Designing a minibinder against a Bacteroidales RloB domain-containing protein

The starting design is a minibinder of 63 residues, with three helices that lie against its target, an RloB domain-containing protein from Bacteroidales.

The target sequence, possibly a single domain of the protein: MRKARKNTVTRQVIHIVGEGLTELFYFSHLKKILGYRYSISPRLFENNSIEKIEKKIKELLDEDVFVICVFDADVSRRSDAENKKMVSFKKKYENNANVILCDSLQSIEYWFLLHFEDTCRHFQDSAATERALKQYLPTYDKTRKYLEKDKWVKEMLAGSKMDKACELAEKYKGRDSYSEIYKAIKKVSESLQ

The starting binder: QSESESEDEMTAERFMEFLRDIGFNFDDPEDREELIDFLRRLEKRSGDDDESAFIRRVRAMLQ

Predicted structure:
């Protein structure tokens, strides 16, 4: 029989690590609207350093929390060398039982776009993705003043939009545009049972 | 485009309350350092007087 000590270590704490204001407000609004249970660590990773992201993951794993790391893949803005580091980084954590890496190509706005549009077409950069999102959220803006309001998140949650976004994101795994954020949604919704 | 009922901007006070609601503990040195680092980066990117005032107020509330 295994020891009972494992049952005294609480594993229900999920930490979401994001890059900046967009992730902070999105997951905060989501938590409040849907009643999810997780903590959020606001990080502003100006240069999207893989080393900085990994440092934070290691710190959190030392605290015995489950880590969901949300970041922009940004392939078009990275050197070939940095993109190789990204591939190695993702491979290093792909089988870690306490980490889910949830990148979006080119950026999180593609995950938002999937709530409104069925597409996996190529976007040249995150600005192109944001422009496509603005066809559905015309006032969308990556400023604190816009993102702090929850209306844009409520619009993405209307009807079955997030369920559809999850379905499409899984369908378009490995395509010219992708988002792994549906894995985060599946994980946090399990905690509600 | 529909009529938007004006939601007041999140004040520094509401932002601090928001952070507390999502799990920040402002007495924890690690959490305080994360917020301070975030404010420093936001200030470096901002030339906007409104954001500077917001950042100043948040810093004052951390005292």
């Amino acid at each position: 029989m295994r020891k009972a000590r494992k049952n005294t270590v609480t594993r229900q704490v999920i930490h979401i690590v994001g890059e900046g204001l967009t992730e902070l407000f999105y997951f905060s609004h989501l938590k409040k609207i849907l009643g999810y249970r997780y903590s959020i660590s606001p990080r502003l990773f100006e240069n999207n350093s893989i080393e900085k992201i990994e440092k934070k993951i290691k710190e959190l794993l030392d605290e015995d929390v489950f880590v969901i790391c949300v970041f922009d893949a940004d392939v078009s803005r990275r050197s070939d060398a940095e993109n190789k580091k990204m591939v190695s980084f993702k491979k290093k954590y792909e089988n870690n039982a306490n980490v889910i890496l949830c990148d979006s190509l080119q950026s999180i706005e593609y995950w938002f776009l999937l709530h409104f549009e069925d597409t996996c077409r190529h976007f040249q950069d995150s600005a192109a993705t944001e422009r496509a999102l603005k066809q559905y959220l015309p006032t969308y803006d990556k400023t604190r003043k816009y993102l702090e309001k929850d209306k844009w998140v409520k619009e993405m949650l209307a009807g079955s939009k997030m369920d559809k976004a999850c379905e499409l994101a899984e369908k378009y795994k490995g395509r010219d545009s992708y988002s792994e954020i549906y894995k985060a949604i599946k994980k946090v919704s399990e905690s509600l049972q | 485009q529909s009529e938007s009922e004006s939601e007041d901007e999140m004040t520094a006070e509401r932002f601090m309350e928001f952070l507390r609601d999502i799990g920040f503990n402002f007495d924890d040195p690690e959490d305080r350092e994360e917020l301070i680092d975030f404010l420093r980066r936001l200030e470096k990117r901002s030339g906007d007087d409104d954001e500077s005032a917001f950042i100043r107020r948040v810093r004052a509330m951390l005292q």

In the binder's first helix, Phe15 and Phe18 rest on the target's Phe25, while Ile22 meets its Ser28 and Ile40. In the second, Phe38 covers the target's Leu21 and Glu34 pairs with its Arg43. The third offers Asp50 and Glu51 to the target's Lys145 and Arg144. All structures and outcomes here are computed predictions, not laboratory measurements. Each variant is compared with the reference, the best design up to that point.

What happens with alanine in place of Thr11, in the first helix? The variant is predicted to bind more tightly and becomes the reference. Neither side chain keeps a steady hold on the target, so the benefit is probably indirect. The binder shifts, bringing its Phe15, Ile22 and Leu42 against the target's Arg144, Leu24 and Leu21 respectively, while its Met10 leaves the target's Glu148.

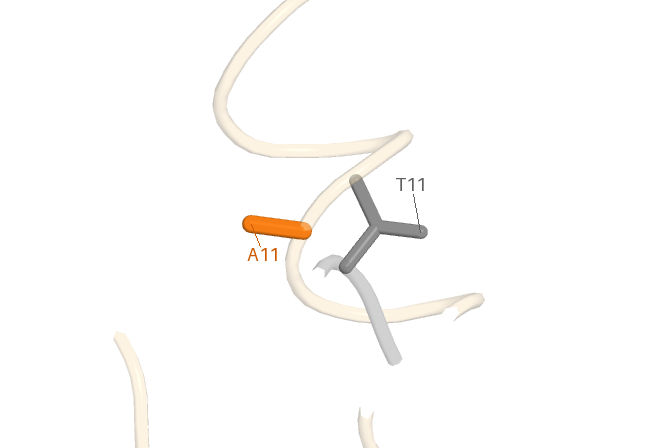
Alanine (orange) in place of Thr11 (gray), with no target residue, otherwise shown in blue, near enough to draw. Each close-up shows one of several predicted models, with close polar atoms joined by dashes; some don't hold up in repeat predictions, and the text doesn't count them.

And aspartate in place of Glu51, in the third helix? The modelled interaction gets weaker. The shorter acid keeps the salt bridge to the target's Arg144 but no longer lies against that residue, and binder Leu42 slips off target Leu21. Reach seems to matter here as well as charge.

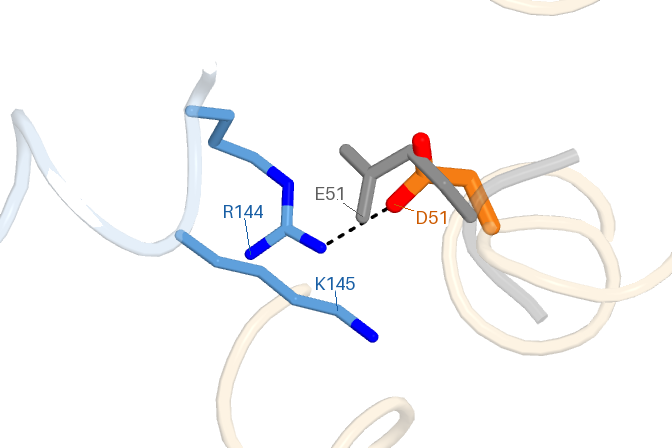
Aspartate in place of Glu51, with target Arg144 and Lys145.

What about proline in place of Glu34, in the second helix, together with lysine in place of Glu51? The predicted effect is strongly negative, and the binder cannot be placed reliably. These glutamates form salt bridges with the target's Arg43 and Arg144 in the reference. Proline may distort the helix and lysine may repel arginine, but their effects cannot be separated.

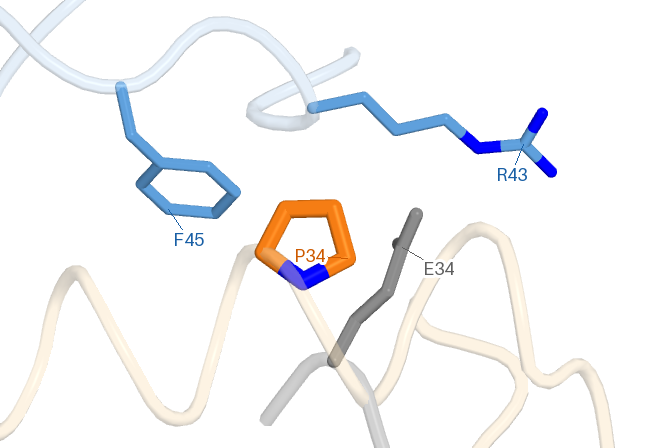
Proline in place of Glu34, with target Arg43 and Phe45.

How does asparagine in place of Asp48, in a binder loop, fare? The predicted effect is roughly neutral, and the reference stays. The aspartate only grazes the target's Lys145 and the asparagine makes no lasting contact, suggesting that this charge contributes little.

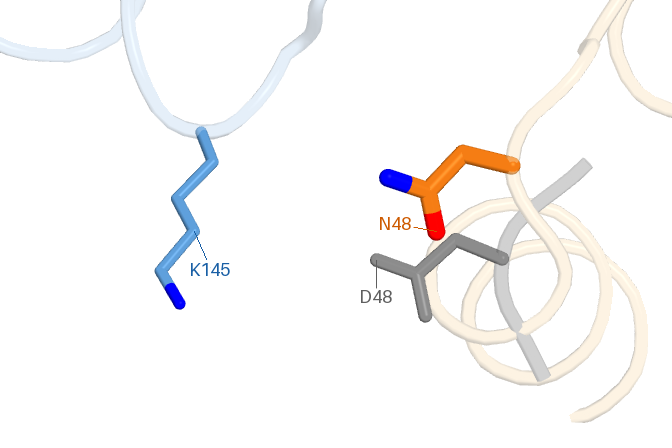
Asparagine in place of Asp48, with target Lys145.

What does glutamine in place of Phe24, another loop residue, do? It underperforms in silico. Glutamine still touches the target's Pro42, but the binder moves, its Ile22 leaving target Leu24 as its Arg41 reaches target Leu44. An aromatic face plausibly suits the proline ring better than a polar amide does.

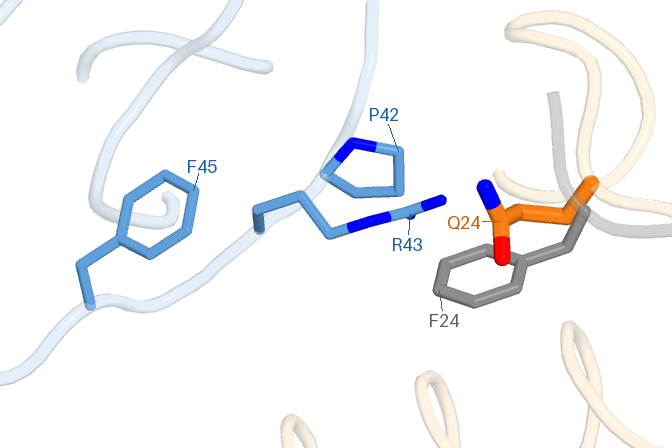
Glutamine in place of Phe24, with target Pro42, Arg43 and Phe45.

What if the second helix carries histidine in place of Leu42? This variant is predicted to bind more weakly. Histidine stays against the target's Leu21, while binder Arg41 loses touch with target Glu46. The more polar ring is probably a poorer partner for that hydrophobic leucine.

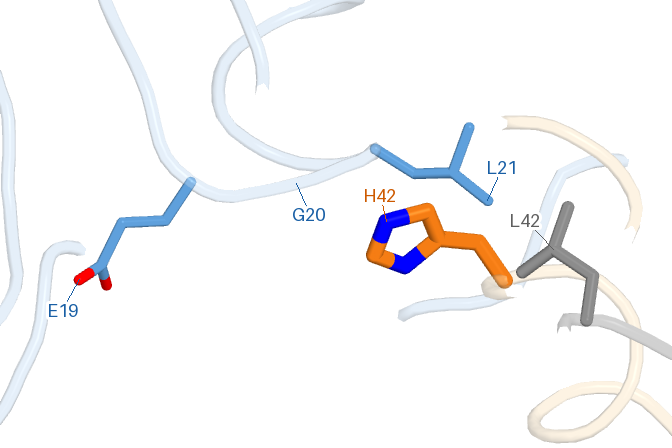
Histidine in place of Leu42, with target Glu19, Gly20 and Leu21.

Back in the first helix, what comes of glycine in place of Ile22? The predicted effect is negative. Isoleucine fits against the target's Leu24, Ile40 and Pro42, whereas glycine makes only a hydrogen bond between its backbone and that of Ile40, in a target strand. Neighbouring binder residues find new partners, but apparently these do not offset the missing side chain or glycine's tendency to loosen a helix.

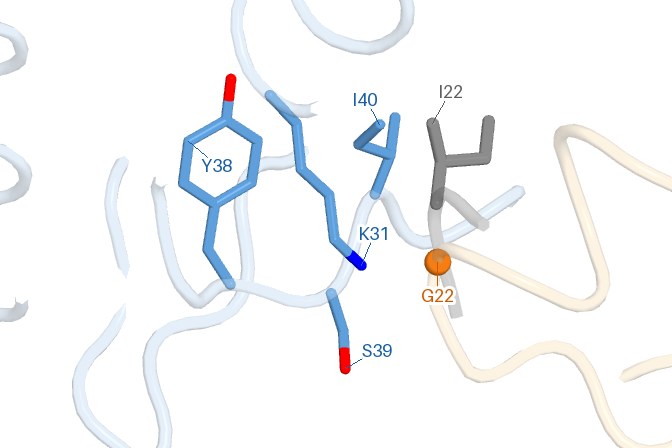
Glycine in place of Ile22, with the old binder overlaid on the new pose, near target Lys31, Tyr38, Ser39 and Ile40.

What follows from alanine in place of Phe18, one turn away? The modelled interaction gets much weaker, and no dependable arrangement emerges. Phenylalanine spans Leu24, Phe25 and Ser28 on a target helix, and a methyl group is presumably too small to cover that patch.

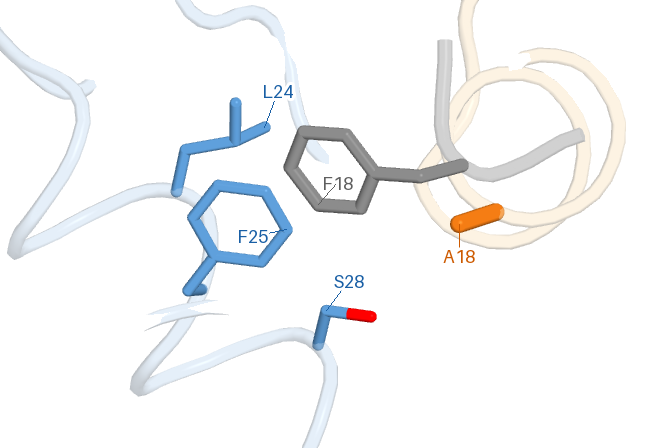
Alanine in place of Phe18, with target Leu24, Phe25 and Ser28.

How about leucine in place of Phe15, combined with arginine in place of Phe38? The pair underperforms badly in silico, leaving the binder's position uncertain. In the reference, Phe15 contacts the target's Phe25 and Arg144, and Phe38 its Leu21 and Phe45. Losing the first ring, putting a charge on the hydrophobic surface beneath the second, or both could be responsible.

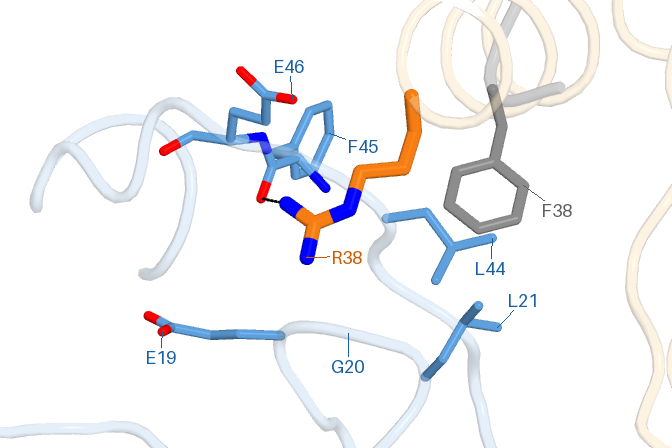
Arginine in place of Phe38, with target residues including Leu21, Leu44 and Phe45.

What, then, of methionine in place of Phe15, with nothing else changed? The variant is predicted to bind far more weakly. Methionine still reaches the target's Arg144 but loses its Phe25, which suggests that the contact between aromatic rings is valuable here.

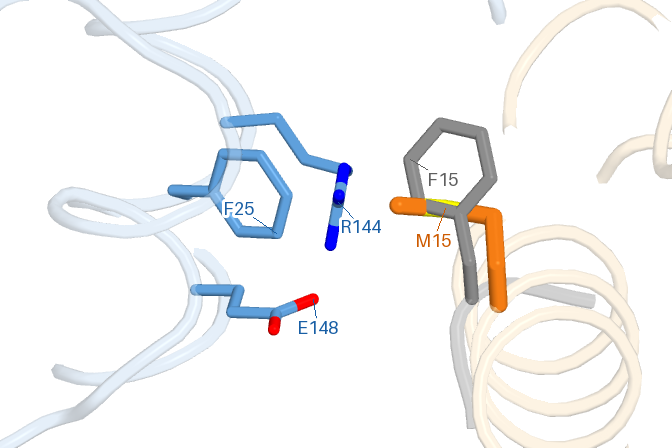
Methionine in place of Phe15, with target Phe25, Arg144 and Glu148.

Where does glycine in place of Leu42 lead? The predicted effect is large and negative. Glycine gives up the target's Leu21 and merely brushes its Thr143, while binder Glu51 loses its salt bridge to target Arg144. Taken with the milder loss from histidine, this suggests that position 42 benefits from bulk, preferably nonpolar.

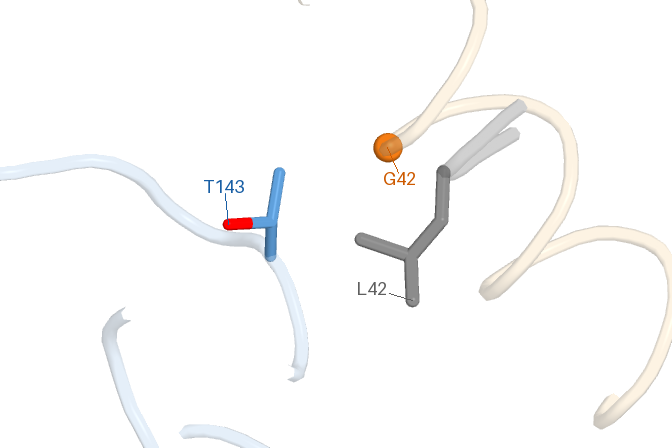
Glycine in place of Leu42, with the old binder overlaid on the new pose, near target Thr143.

What results from histidine in place of Phe18 alongside glutamine in place of Arg41, in the second helix? The modelled interaction gets weaker. Histidine trades packing across the target's Leu24, Phe25 and Ser28 for a hydrogen bond to that serine, and position 41 moves from the target's Glu46 to its Leu44. Lost hydrophobic coverage would fit the alanine result at position 18, although glutamine may share the blame.

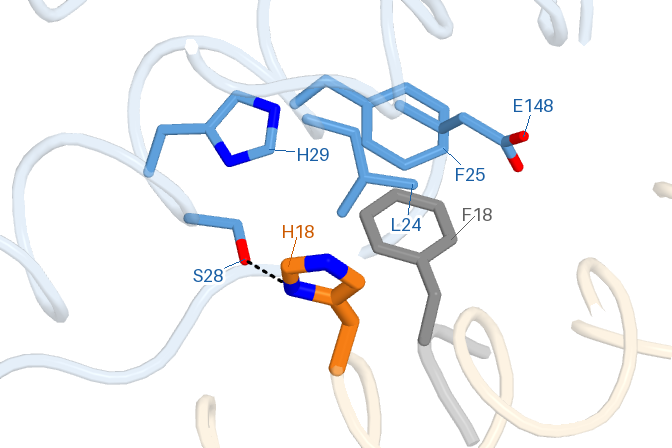
Histidine in place of Phe18, with target residues including Leu24, Phe25 and Ser28.

How does the binder respond to histidine in place of Phe38? It underperforms in silico. Histidine keeps the target's Leu21 and Phe45 as partners and adds a hydrogen bond to that leucine's backbone. Elsewhere, binder Glu34 pairs with target Lys52, and binder Arg41 leaves target Glu46. These contacts do not clearly explain the loss, though burying a polar ring may carry a cost.

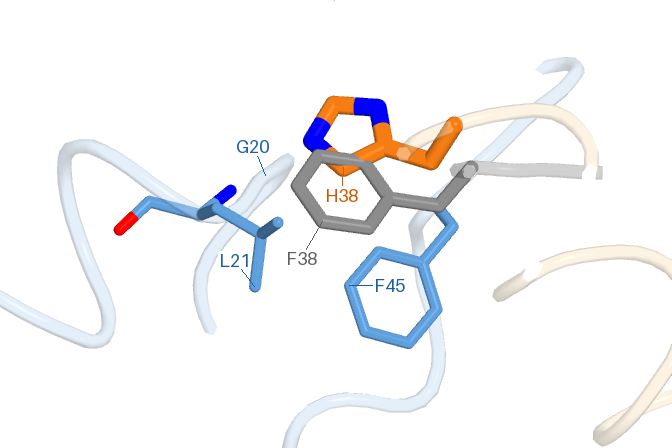
Histidine in place of Phe38, with the old binder overlaid on the new pose, near target Gly20, Leu21 and Phe45.

And methionine in place of Phe18? The modelled interaction gets stronger, and this variant, which retains Ala11, becomes the reference. Methionine covers the same target residues, Leu24, Phe25 and Ser28. As the binder resettles, its Ile22 gains a backbone hydrogen bond with target Ile40 and its Asp8 pairs with target Arg144, although the contacts that arrived with Ala11 disappear. A flexible hydrophobic chain may fill this patch while letting the helix sit more comfortably.

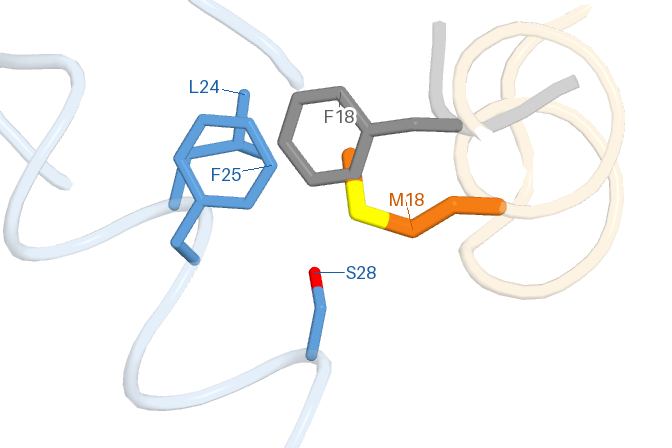
Methionine in place of Phe18, with target Leu24, Phe25 and Ser28.

What happens with tyrosine in place of Arg41 and, in the third helix, tryptophan in place of Phe54? The variant outperforms the reference in silico, and both replacements are kept. Where arginine hydrogen-bonds to the backbone of target Leu44, tyrosine lies against that residue and target Glu46. Tryptophan, like phenylalanine, rests on the target's Arg144. Binder Ala11 now also touches that arginine and binder Phe15 reaches target Leu21, while the salt bridges from binder Asp8 and Glu51 to target Arg144, and from binder Glu34 to target Arg43, are lost. Broader packing may outweigh those losses, but neither replacement can be credited alone.

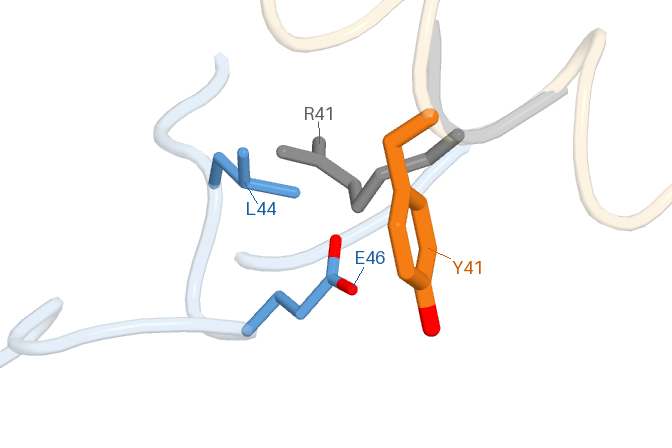
Tyrosine in place of Arg41, with the old binder overlaid on the new pose, near target Leu44 and Glu46.

This variant, carrying Ala11, Met18, Tyr41 and Trp54, is the best overall. Its interface is modelled with confidence, and it is predicted to bind far more tightly than the starting design.

Its sequence: QSESESEDEMAAERFMEMLRDIGFNFDDPEDREELIDFLRYLEKRSGDDDESAWIRRVRAMLQ

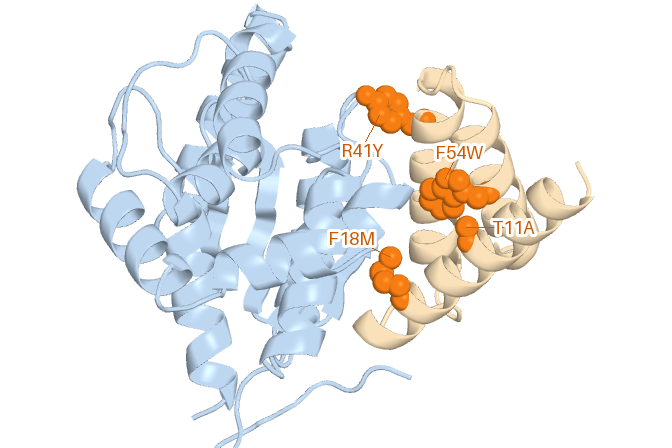
The final complex, with the target pale blue, the binder pale orange and side chains that differ from the start as orange spheres.

So what does this target want? The predictions favor hydrophobic coverage of its Leu21, Leu24 and Phe25 and the nearby Ile40 and Pro42. On the binder, that means phenylalanine at 15 and 38, methionine at 18, isoleucine at 22 and leucine at 42, with phenylalanine retained at 24. They also favor alanine at 11 and, as a pair, tyrosine at 41 and tryptophan at 54. Around this core, binder acids at 30, 31, 34 and 50 meet the target's lysines and Arg43, though individual salt bridges can come and go. The predictions argue against cutting core side chains down to glycine or alanine, making them polar even for an added hydrogen bond, shortening Glu51, or combining proline at 34 with lysine at 51. Nor are hydrophobic side chains interchangeable: methionine is favored over phenylalanine at 18, yet strongly disfavored at 15.